# Side-chain recognition between a minibinder and an OsmC family protein

The target was an OsmC family protein.

Target sequence: MAQEQTGGTGTGHRSVSMTRVAKGRYAVTNERGGTIAIGGGDSEDFTPVELLLTAIAGCSAVDVDFITSKRAEPTSFDVLAEGDKVSDENGNHMTGIEVTFTVRFPDGEGGDKARDMLPRAIGMSHDRLCTVSRTVQLGTPIVMRDR

Starting binder sequence: GNESTDFHAALSDEEFDLVMDVVMIGAKLSAAEKMALLKKHGFTLEEFQEIVQRVDDVAKATGNEFAINVSNDLHRFLDKILEALRQ

Here is the predicted structure of the unmutated complex.
């Protein structure tokens, strides 16, 4: 039985676990049995920075897709997430993060309604629904522990 | 069938429109304005409670993060209305 979430109206705990499988290479497992690989940039595996961009794009894309596809299935749905890695005297971070949606819908009333909803869907994701982008925007503190 | 496992099937187009407005602007509305939003979309409070329940059922059955997030906003909206009606 999964642990019940507490804390008012929200839902609870999420976790991933990661194991080093070789120098600079890691395998990650989620609670449902899904896996991904992480690399350091010297292989085709995604890097942590690329996974940050992936998480932002994926979180927003799900919101936008579910909102707009109610009226029509898109004929194409593409998302580009990009940003600049910056190194300065305080350390490393990403800046200039942009997510660009290129979405097409079929001709007709349903497609027109879906297309018209697209800007609202992006705003709703950014402002309220997307846990990932909101967590980044808020600057949520991270605690790191040994053992 | 599978309305409890399919977010889109759980809501008519009109119900979905209401839900999206609740998510987009609902938190900023007073209790009276929240009730007015339901009426503007043509729904009673009782009908809205059924909508909230159907979305919550999908969220619990699937674990889908979009459905969970929407369910949380709907519950928040409903709770403020019910709280105000107790006065």
């Amino acid at each position: 039985m999964a642990q019940e979430q507490t804390g008012g109206t929200g839902t609870g705990h999420r976790s991933v676990s990661m194991t080093r499988v070789a120098k600079g290479r890691y395998a990650v497992t989620n609670e449902r049995g899904g896996t991904i690989a992480i690399g350091g940039g010297d292989s085709e595996d995604f890097t942590p920075v690329e996974l940050l961009l992936t998480a932002i794009a994926g979180c927003s894309a799900v919101d936008v897709d579910f909102i707009t596809s109610k009226r029509a299935e898109p004929t194409s749905f593409d998302v580009l997430a990009e940003g600049d890695k910056v190194s300065d005297e305080n350390g490393n971070h990403m800046t200039g993060i942009e997510v660009t949606f290129t979405v097409r819908f079929p001709d007709g009333e349903g497609g027109d309604k879906a297309r018209d909803m697209l800007p609202r869907a992006i705003g709703m994701s950014h402002d309220r629904l997307c846990t990932v982008s909101r967590t980044v925007q808020l600057g949520t503190p991270i605690v790191m522990r040994d053992r | 069938g599978n309305e409890s496992t399919d977010f889109h099937a759980a809501l008519s187009d009109e119900e979905f429109d209401l839900v999206m407005d609740v998510v987009m602007i609902g938190a900023k509305l007073s209790a009276a304005e929240k009730m007015a939003l339901l009426k503007k979309h043509g729904f009673t409070l009782e009908e809205f409670q059924e909508i909230v329940q159907r979305v919550d059922d999908v969220a619990k059955a699937t674990g889908n993060e979009f459905a969970i997030n929407v369910s949380n906003d709907l519950h928040r909206f409903l709770d403020k209305i019910l709280e105000a009606l107790r006065q």

All structures and binding effects described here were predicted by computation, not measured in a laboratory.

## Trial 1: V23M

The starting design served as the first reference. V23M lengthened Val23 in binder helix 2, which lay against target Met124 and Leu129 and hydrogen bonded through its backbone to target Arg128. The mutation was disfavored by the calculation and was dropped.

Methionine kept Met124 and the backbone bond but lost Leu129. The binder shifted, and its Asn69 no longer bonded to the backbone of Leu129. The longer side chain probably could not fit where the compact valine had.

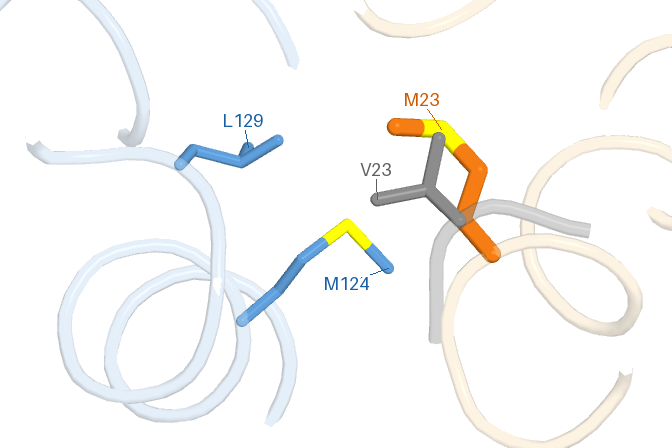
V23M beside target Met124 and Leu129, with the old side chain in gray, the new one in orange and target residues in blue. Only one of the repeated predictions is pictured each time, with dashes for its possible hydrogen bonds; the text goes by what most predictions agree on, which may be fewer bonds.

## Trial 2: M20Q

Binder Met20, also in helix 2, rested on target Ile67 and Met124. M20Q substituted a polar side chain of similar length. It was predicted to weaken binding, and the reference stood.

Gln20 touched Met124 but no longer Ile67. An amide is likely a poorer partner than a thioether for this nonpolar patch.

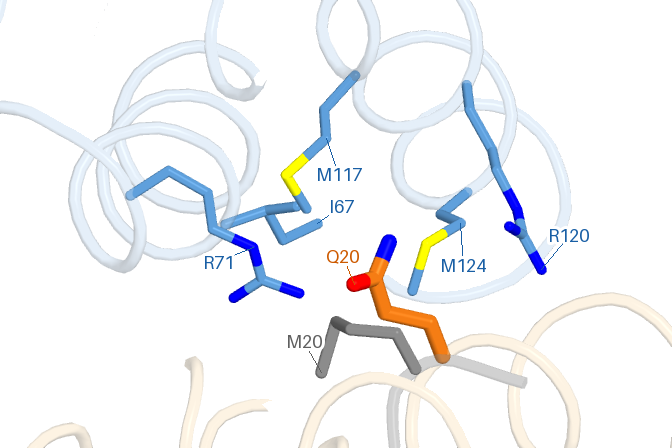
M20Q with target Ile67, Arg71, Met117, Arg120 and Met124.

## Trial 3: L11Q

L11Q altered the loop between the binder's first two helices, where the backbone of Leu11 hydrogen bonded to target Lys70. The variant ranked far lower than the reference and was set aside.

Gln11 made no lasting contact with the target, and binder His8 lost its hydrogen bonds to target Phe66 and Lys70. Because leucine had engaged the target through its backbone, its side chain may have mattered by holding the loop and neighboring helix in position.

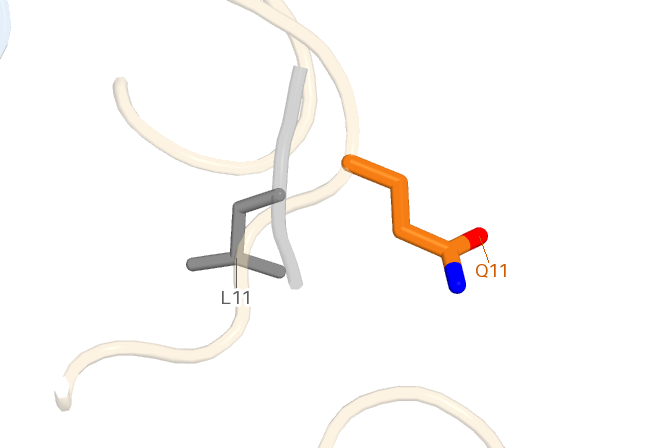
L11Q, with no target residue near enough to be drawn.

## Trial 4: S4K and D73E

S4K replaced Ser4 of binder helix 1, which had no persistent target partner. D73E extended Asp73 of binder helix 5, which formed a salt bridge with target Arg128. Together they were predicted to strengthen binding, and the variant became the reference.

Glu73 kept the bridge and also lay against Arg128, while Lys4 found no stable partner. Binder Lys60 gained contact with target Thr9, although the Asp21 bridge to target Arg120 and the Val23 backbone bond to Arg128 disappeared. Glutamate's extra reach is a plausible explanation, but neither mutation was tested alone.

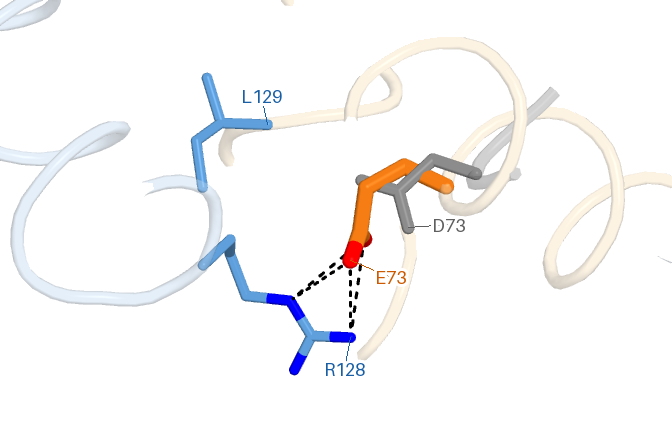
D73E with target Arg128 and Leu129.

## Trial 5: H8N

His8 in binder helix 1 touched target Phe66, Ser69 and Lys70. It hydrogen bonded to the backbone of Phe66 and, through its own backbone, to Lys70. H8N left predicted binding about the same and was not adopted.

Asn8 preserved the hydrogen bonds and the contact with Lys70 but gave up the other packing. This suggested that hydrogen bonding mattered more here than the ring's surface.

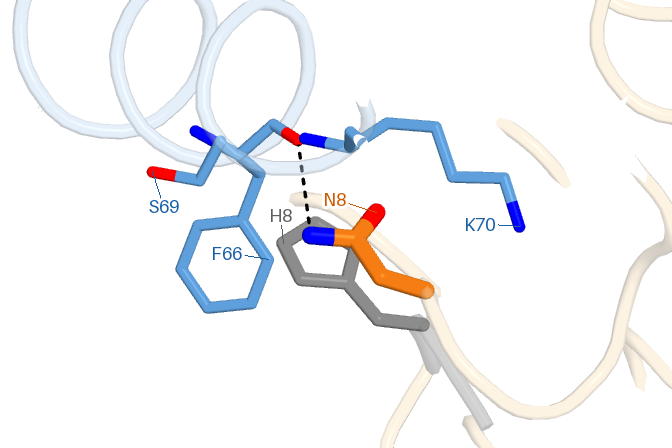
H8N with target Phe66, Ser69 and Lys70.

## Trial 6: H8I

H8I put a branched hydrocarbon in place of the same histidine, next to target Phe66, Ser69 and Lys70. By the model, this variant was less likely to bind than the reference, so histidine stayed.

Ile8 retained the interactions with Lys70, but its side chain could not hydrogen bond to the backbone of target Phe66. The binder's own Phe66 also parted from target Leu129. The contrast with asparagine pointed to a preference for a hydrogen bond donor at position 8.

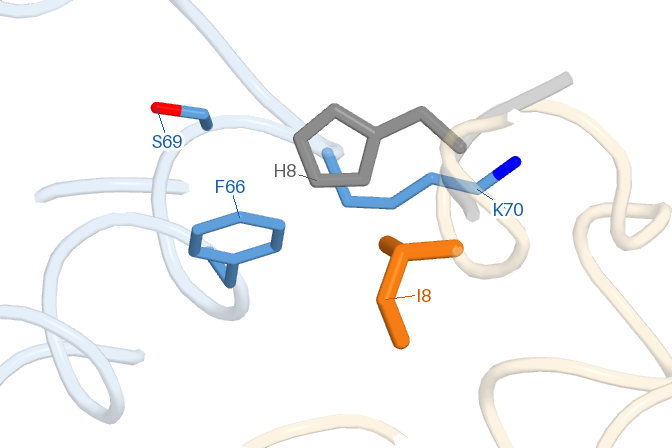
H8I with target Phe66, Ser69 and Lys70.

## Trial 7: D13R and E65R

D13R and E65R reversed two binder charges. Asp13 in helix 2 had formed salt bridges with target Lys70 and Arg71, and Glu65 in helix 5 with target Arg14. The pair was strongly disfavored by the calculation and was discarded.

Those bridges vanished, and Arg13 sat beside the positive Arg71. Arg65 found new partners, bridging to target Asp63, touching target Cys59 and Val62, and bonding to the Cys59 backbone. Lost attraction and added repulsion probably outweighed these gains, though each mutation's share remained unknown.

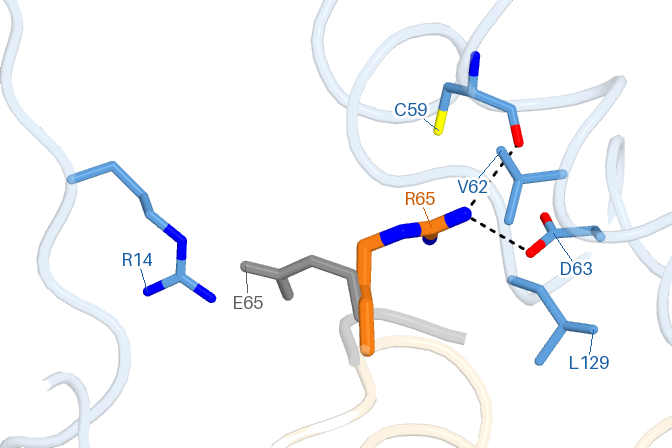
E65R with target Arg14, Cys59, Val62, Asp63 and Leu129.

## Trial 8: M24I and R76Q

M24I changed Met24 in binder helix 2, which lay against target Arg120 and Met124. R76Q neutralized Arg76 in helix 5, close to the like charge of target Arg128. The combination was predicted to diminish binding and was not kept.

Ile24 had the same partners as methionine, and Gln76 only grazed Arg128. Binder Asp21 regained its bridge to Arg120, but binder Lys60 and His75 lost touch with target Thr9 and Gly7. Removing an apparent repulsion was not enough, and the local contacts offered no clear explanation.

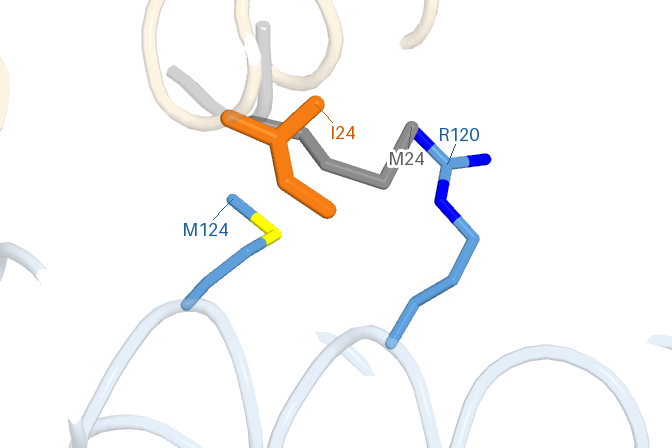
M24I with target Arg120 and Met124.

## Trial 9: M20V

In the current reference, binder Met20 spanned target Ile67, Met117 and Met124. M20V kept the position nonpolar but shortened it. The variant ranked lower, and methionine was retained.

Val20 reached the target methionines but missed Ile67, as glutamine had. Hydrophobic character alone seemed insufficient without the length to cover Ile67.

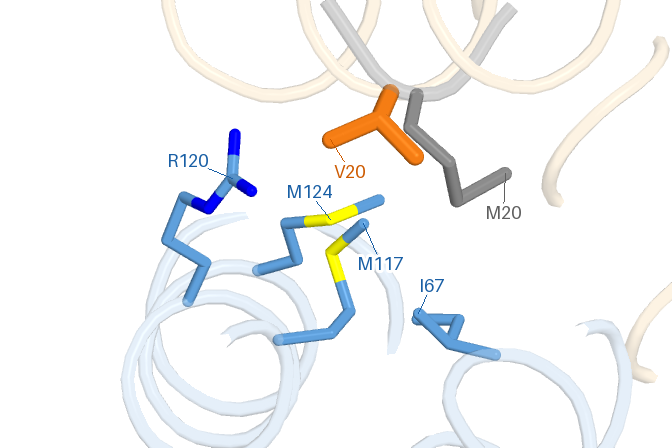
M20V with target Ile67, Met117, Arg120 and Met124.

## Trial 10: M24E

M24E placed an acid where binder Met24 had contacted target Arg120 and Met124. The mutation was predicted to boost binding and joined S4K and D73E in the reference.

Glu24 formed a salt bridge with Arg120 while still touching Met124, and binder Asp21 bridged to the same arginine again. Glutamate probably suited this boundary between nonpolar and charged surface because it offers both a short hydrocarbon stem and a negative tip.

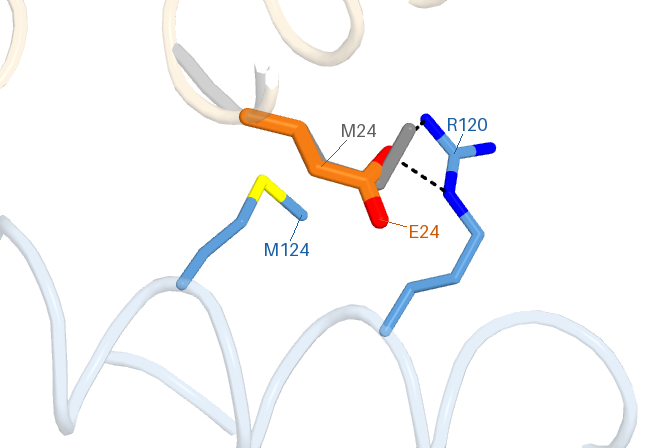
M24E with target Arg120 and Met124.

## Trial 11: K60T and N72H

K60T and N72H faced the target's glycine-rich N-terminal segment. Lys60 in binder helix 4 touched target Thr9, and Asn72 in helix 5 hydrogen bonded to the backbone of target Gly10. The variant ranked about level with the reference, which stayed in place.

Thr60 merely brushed Thr9, and His72 had only marginal contact with target Gly7. The original interactions may have contributed little, as is common with flexible segments.

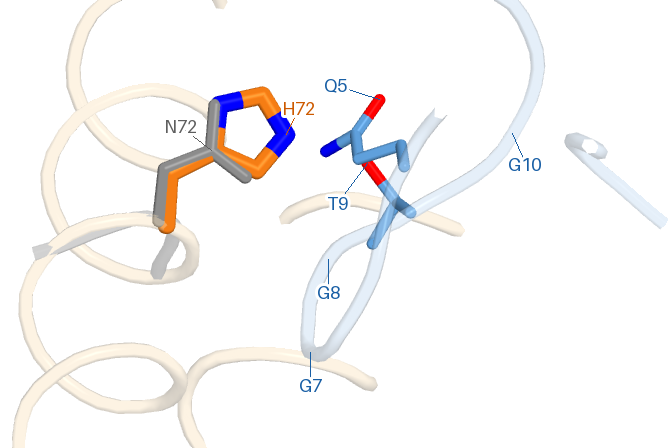
N72H with target Gln5, Gly7, Gly8, Thr9 and Gly10.

## Trial 12: A59E and R86E

A59E replaced Ala59 in binder helix 4, which touched target Thr9. R86E replaced Arg86 in helix 5, which had no regular target contact. The calculation showed no real preference, and neither mutation was carried forward.

Glu59 skimmed target Gly8, and Glu86 remained unengaged. The added negative charge presumably achieved little because neither acid met a positive partner on the target.

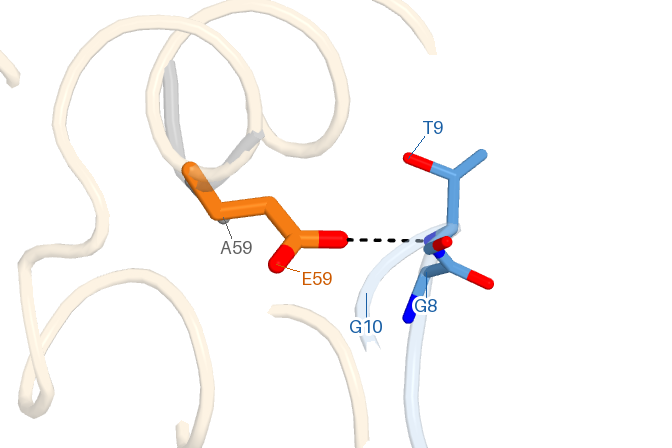
A59E with target Gly8, Thr9 and Gly10.

## Trial 13: A67V

A67V enlarged Ala67 in binder helix 5, a residue with no consistent target contact. The mutation was favored by the calculation and entered the reference.

Val67 itself made only glancing contact with target Phe66. In binder helix 1, however, Glu3 and Lys4 now lay against that ring in place of His8, and Lys4 formed a salt bridge with target Asp65. The benefit may therefore have been indirect, with the added bulk changing how helix 1 met the target.

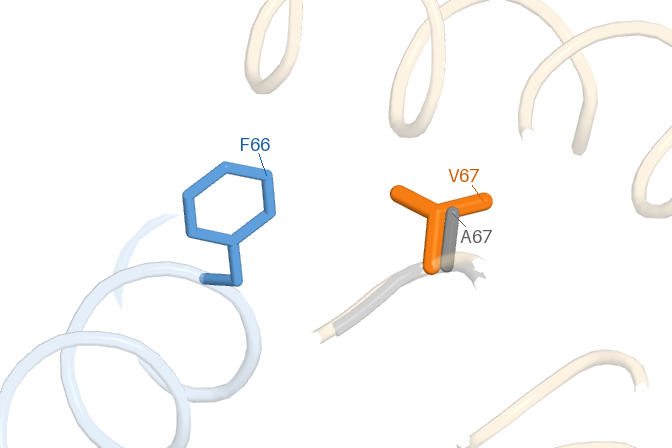
A67V with target Phe66.

## Trial 14: F16V

Phe16 in binder helix 2 lay across target Ile67 and Lys70. F16V exchanged its ring for a small branched group. This was predicted to weaken binding greatly, and phenylalanine was kept.

Val16 reached only Lys70, and the contacts that binder Glu3 and Lys4 had just gained were lost. The large ring appeared both to cover Ile67 and to support the placement of helix 1.

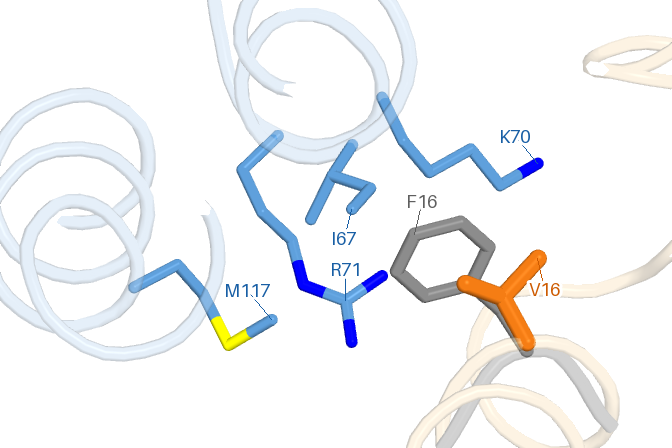
F16V with target Ile67, Lys70, Arg71 and Met117.

## Trial 15: M20Y

M20Y introduced an aromatic ring where binder Met20 touched target Ile67 and Met124. The model judged the variant less likely to bind, leaving the reference unchanged.

Tyr20 kept both partners and added target Met117, but binder Phe16 lost Ile67, and helix 1 gave up some contacts. The rigid ring may have crowded its neighbor. Each replacement of Met20 thus disturbed packing around Ile67, either directly or through Phe16.

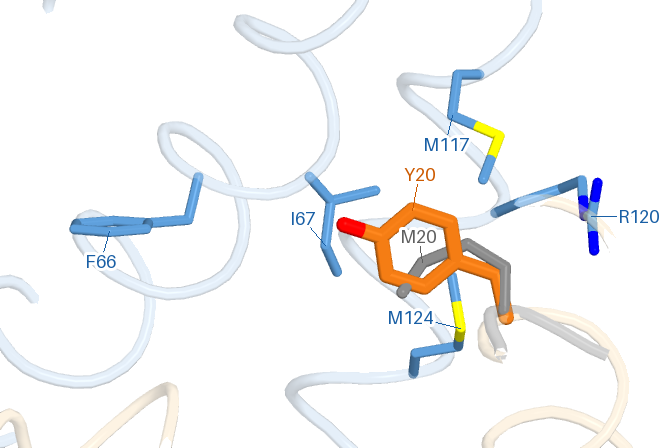
M20Y with target Phe66, Ile67, Met117, Arg120 and Met124.

## Trial 16: H8F and F66A

H8F replaced the binder histidine that hydrogen bonded to target Phe66 and Lys70 and touched target Ser69. F66A truncated the binder's own Phe66 in helix 5, which nestled among target Asp63, Phe66, Ile67 and Leu129. The double mutant ranked far lower and was dropped.

Phe8 touched target Phe66 and Ile67 and kept the backbone bond to Lys70, but lacked the side-chain hydrogen bond. Ala66 contacted only target Val62. Losing either the polar anchor or the aromatic packing could have been costly, and this trial did not separate them.

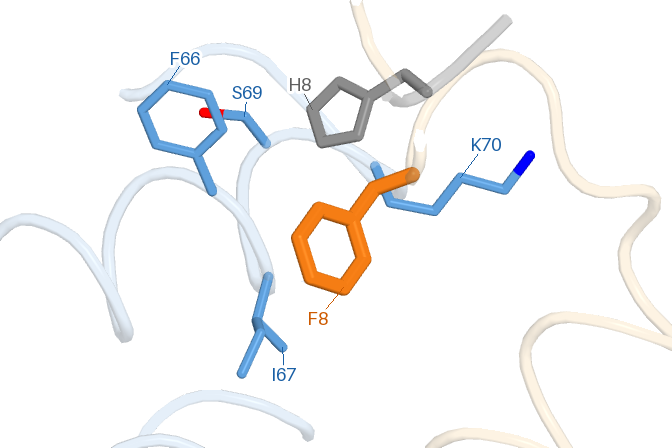
H8F with target Phe66, Ile67, Ser69 and Lys70.

## Trial 17: L11Y and S12N

L11Y and S12N changed adjacent binder loop residues. Leu11 bonded through its backbone to target Lys70, which Ser12 touched only lightly. The pair was predicted to diminish binding and was not retained.

Tyr11 kept the backbone bond, while Asn12 had no lasting partner. Nearby, binder Asp13 lost its salt bridge to Lys70 and its packing against target Arg71. As with L11Q, altering the loop seemed to unsettle its neighbors, although either mutation could have been responsible here.

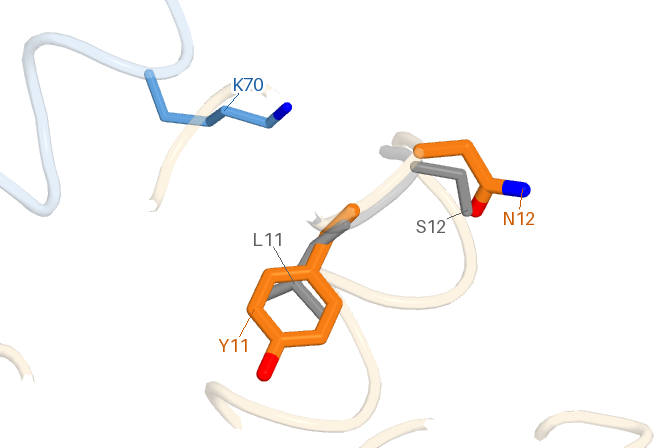
L11Y and S12N with target Lys70.

## Trial 18: N64M

Binder Asn64, in the loop before helix 5, rested against target Phe66. With N64M, predicted binding was essentially unchanged, and the reference stood.

Met64 touched the same ring, while binder Glu3 lost contact with it. The position apparently accepted either a polar or a nonpolar side chain.

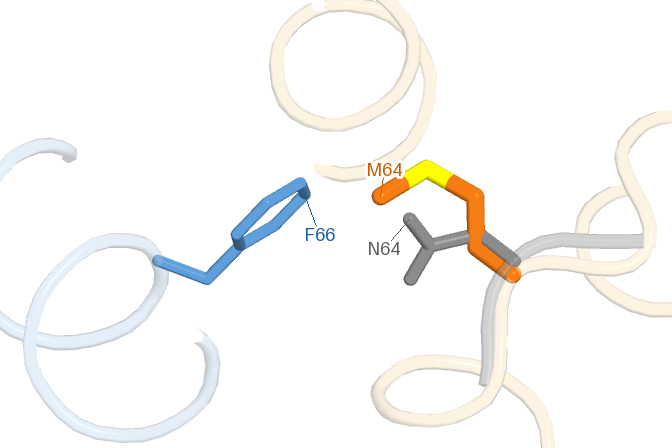
N64M with target Phe66.

## The final design and what the predictions favor

The best design was the reference established in trial 13, carrying S4K, M24E, A67V and D73E. It ranked far higher than the starting design, and its interface was predicted with confidence.

Final binder sequence: GNEKTDFHAALSDEEFDLVMDVVEIGAKLSAAEKMALLKKHGFTLEEFQEIVQRVDDVAKATGNEFVINVSNELHRFLDKILEALRQ

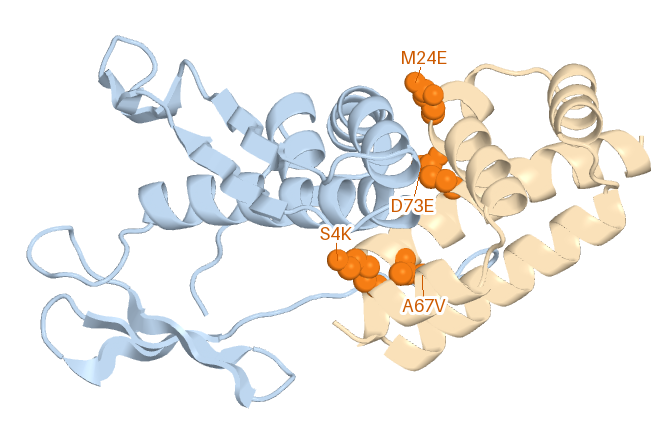
The final complex, with the target in pale blue, the binder in pale orange and side chains that differ from the start as orange spheres.

The predictions favored a closely fitted nonpolar center over target Ile67, Met124 and Leu129. On the binder, this meant a large ring at position 16, a long, flexible methionine at 20 and a compact valine at 23. Binder Phe66 belonged to the same center, although its removal was tested only alongside another mutation. Valine at 67 was preferred to alanine despite little direct contact.

Around that center, the calculations favored binder acids facing target bases: Asp13 and Asp17 near Lys70 and Arg71, Asp21 and Glu24 at Arg120, Glu65 at Arg14, and Glu73 at Arg128. Of these, only Glu24 was tested in isolation. Binder position 8 was best served by a hydrogen bond donor, histidine or asparagine, and position 11 by leucine. Binder positions 59, 60, 64, 72 and 86 tolerated the changes tried.

The predictions argued against shrinking binder Phe16, lengthening Val23, making position 20 polar, shorter or aromatic, disturbing the Leu11 loop, or reversing the charges at 13 and 65 together. New contacts were generally not favored when they came at the expense of the packing around target Ile67 or the polar bonds around target Lys70.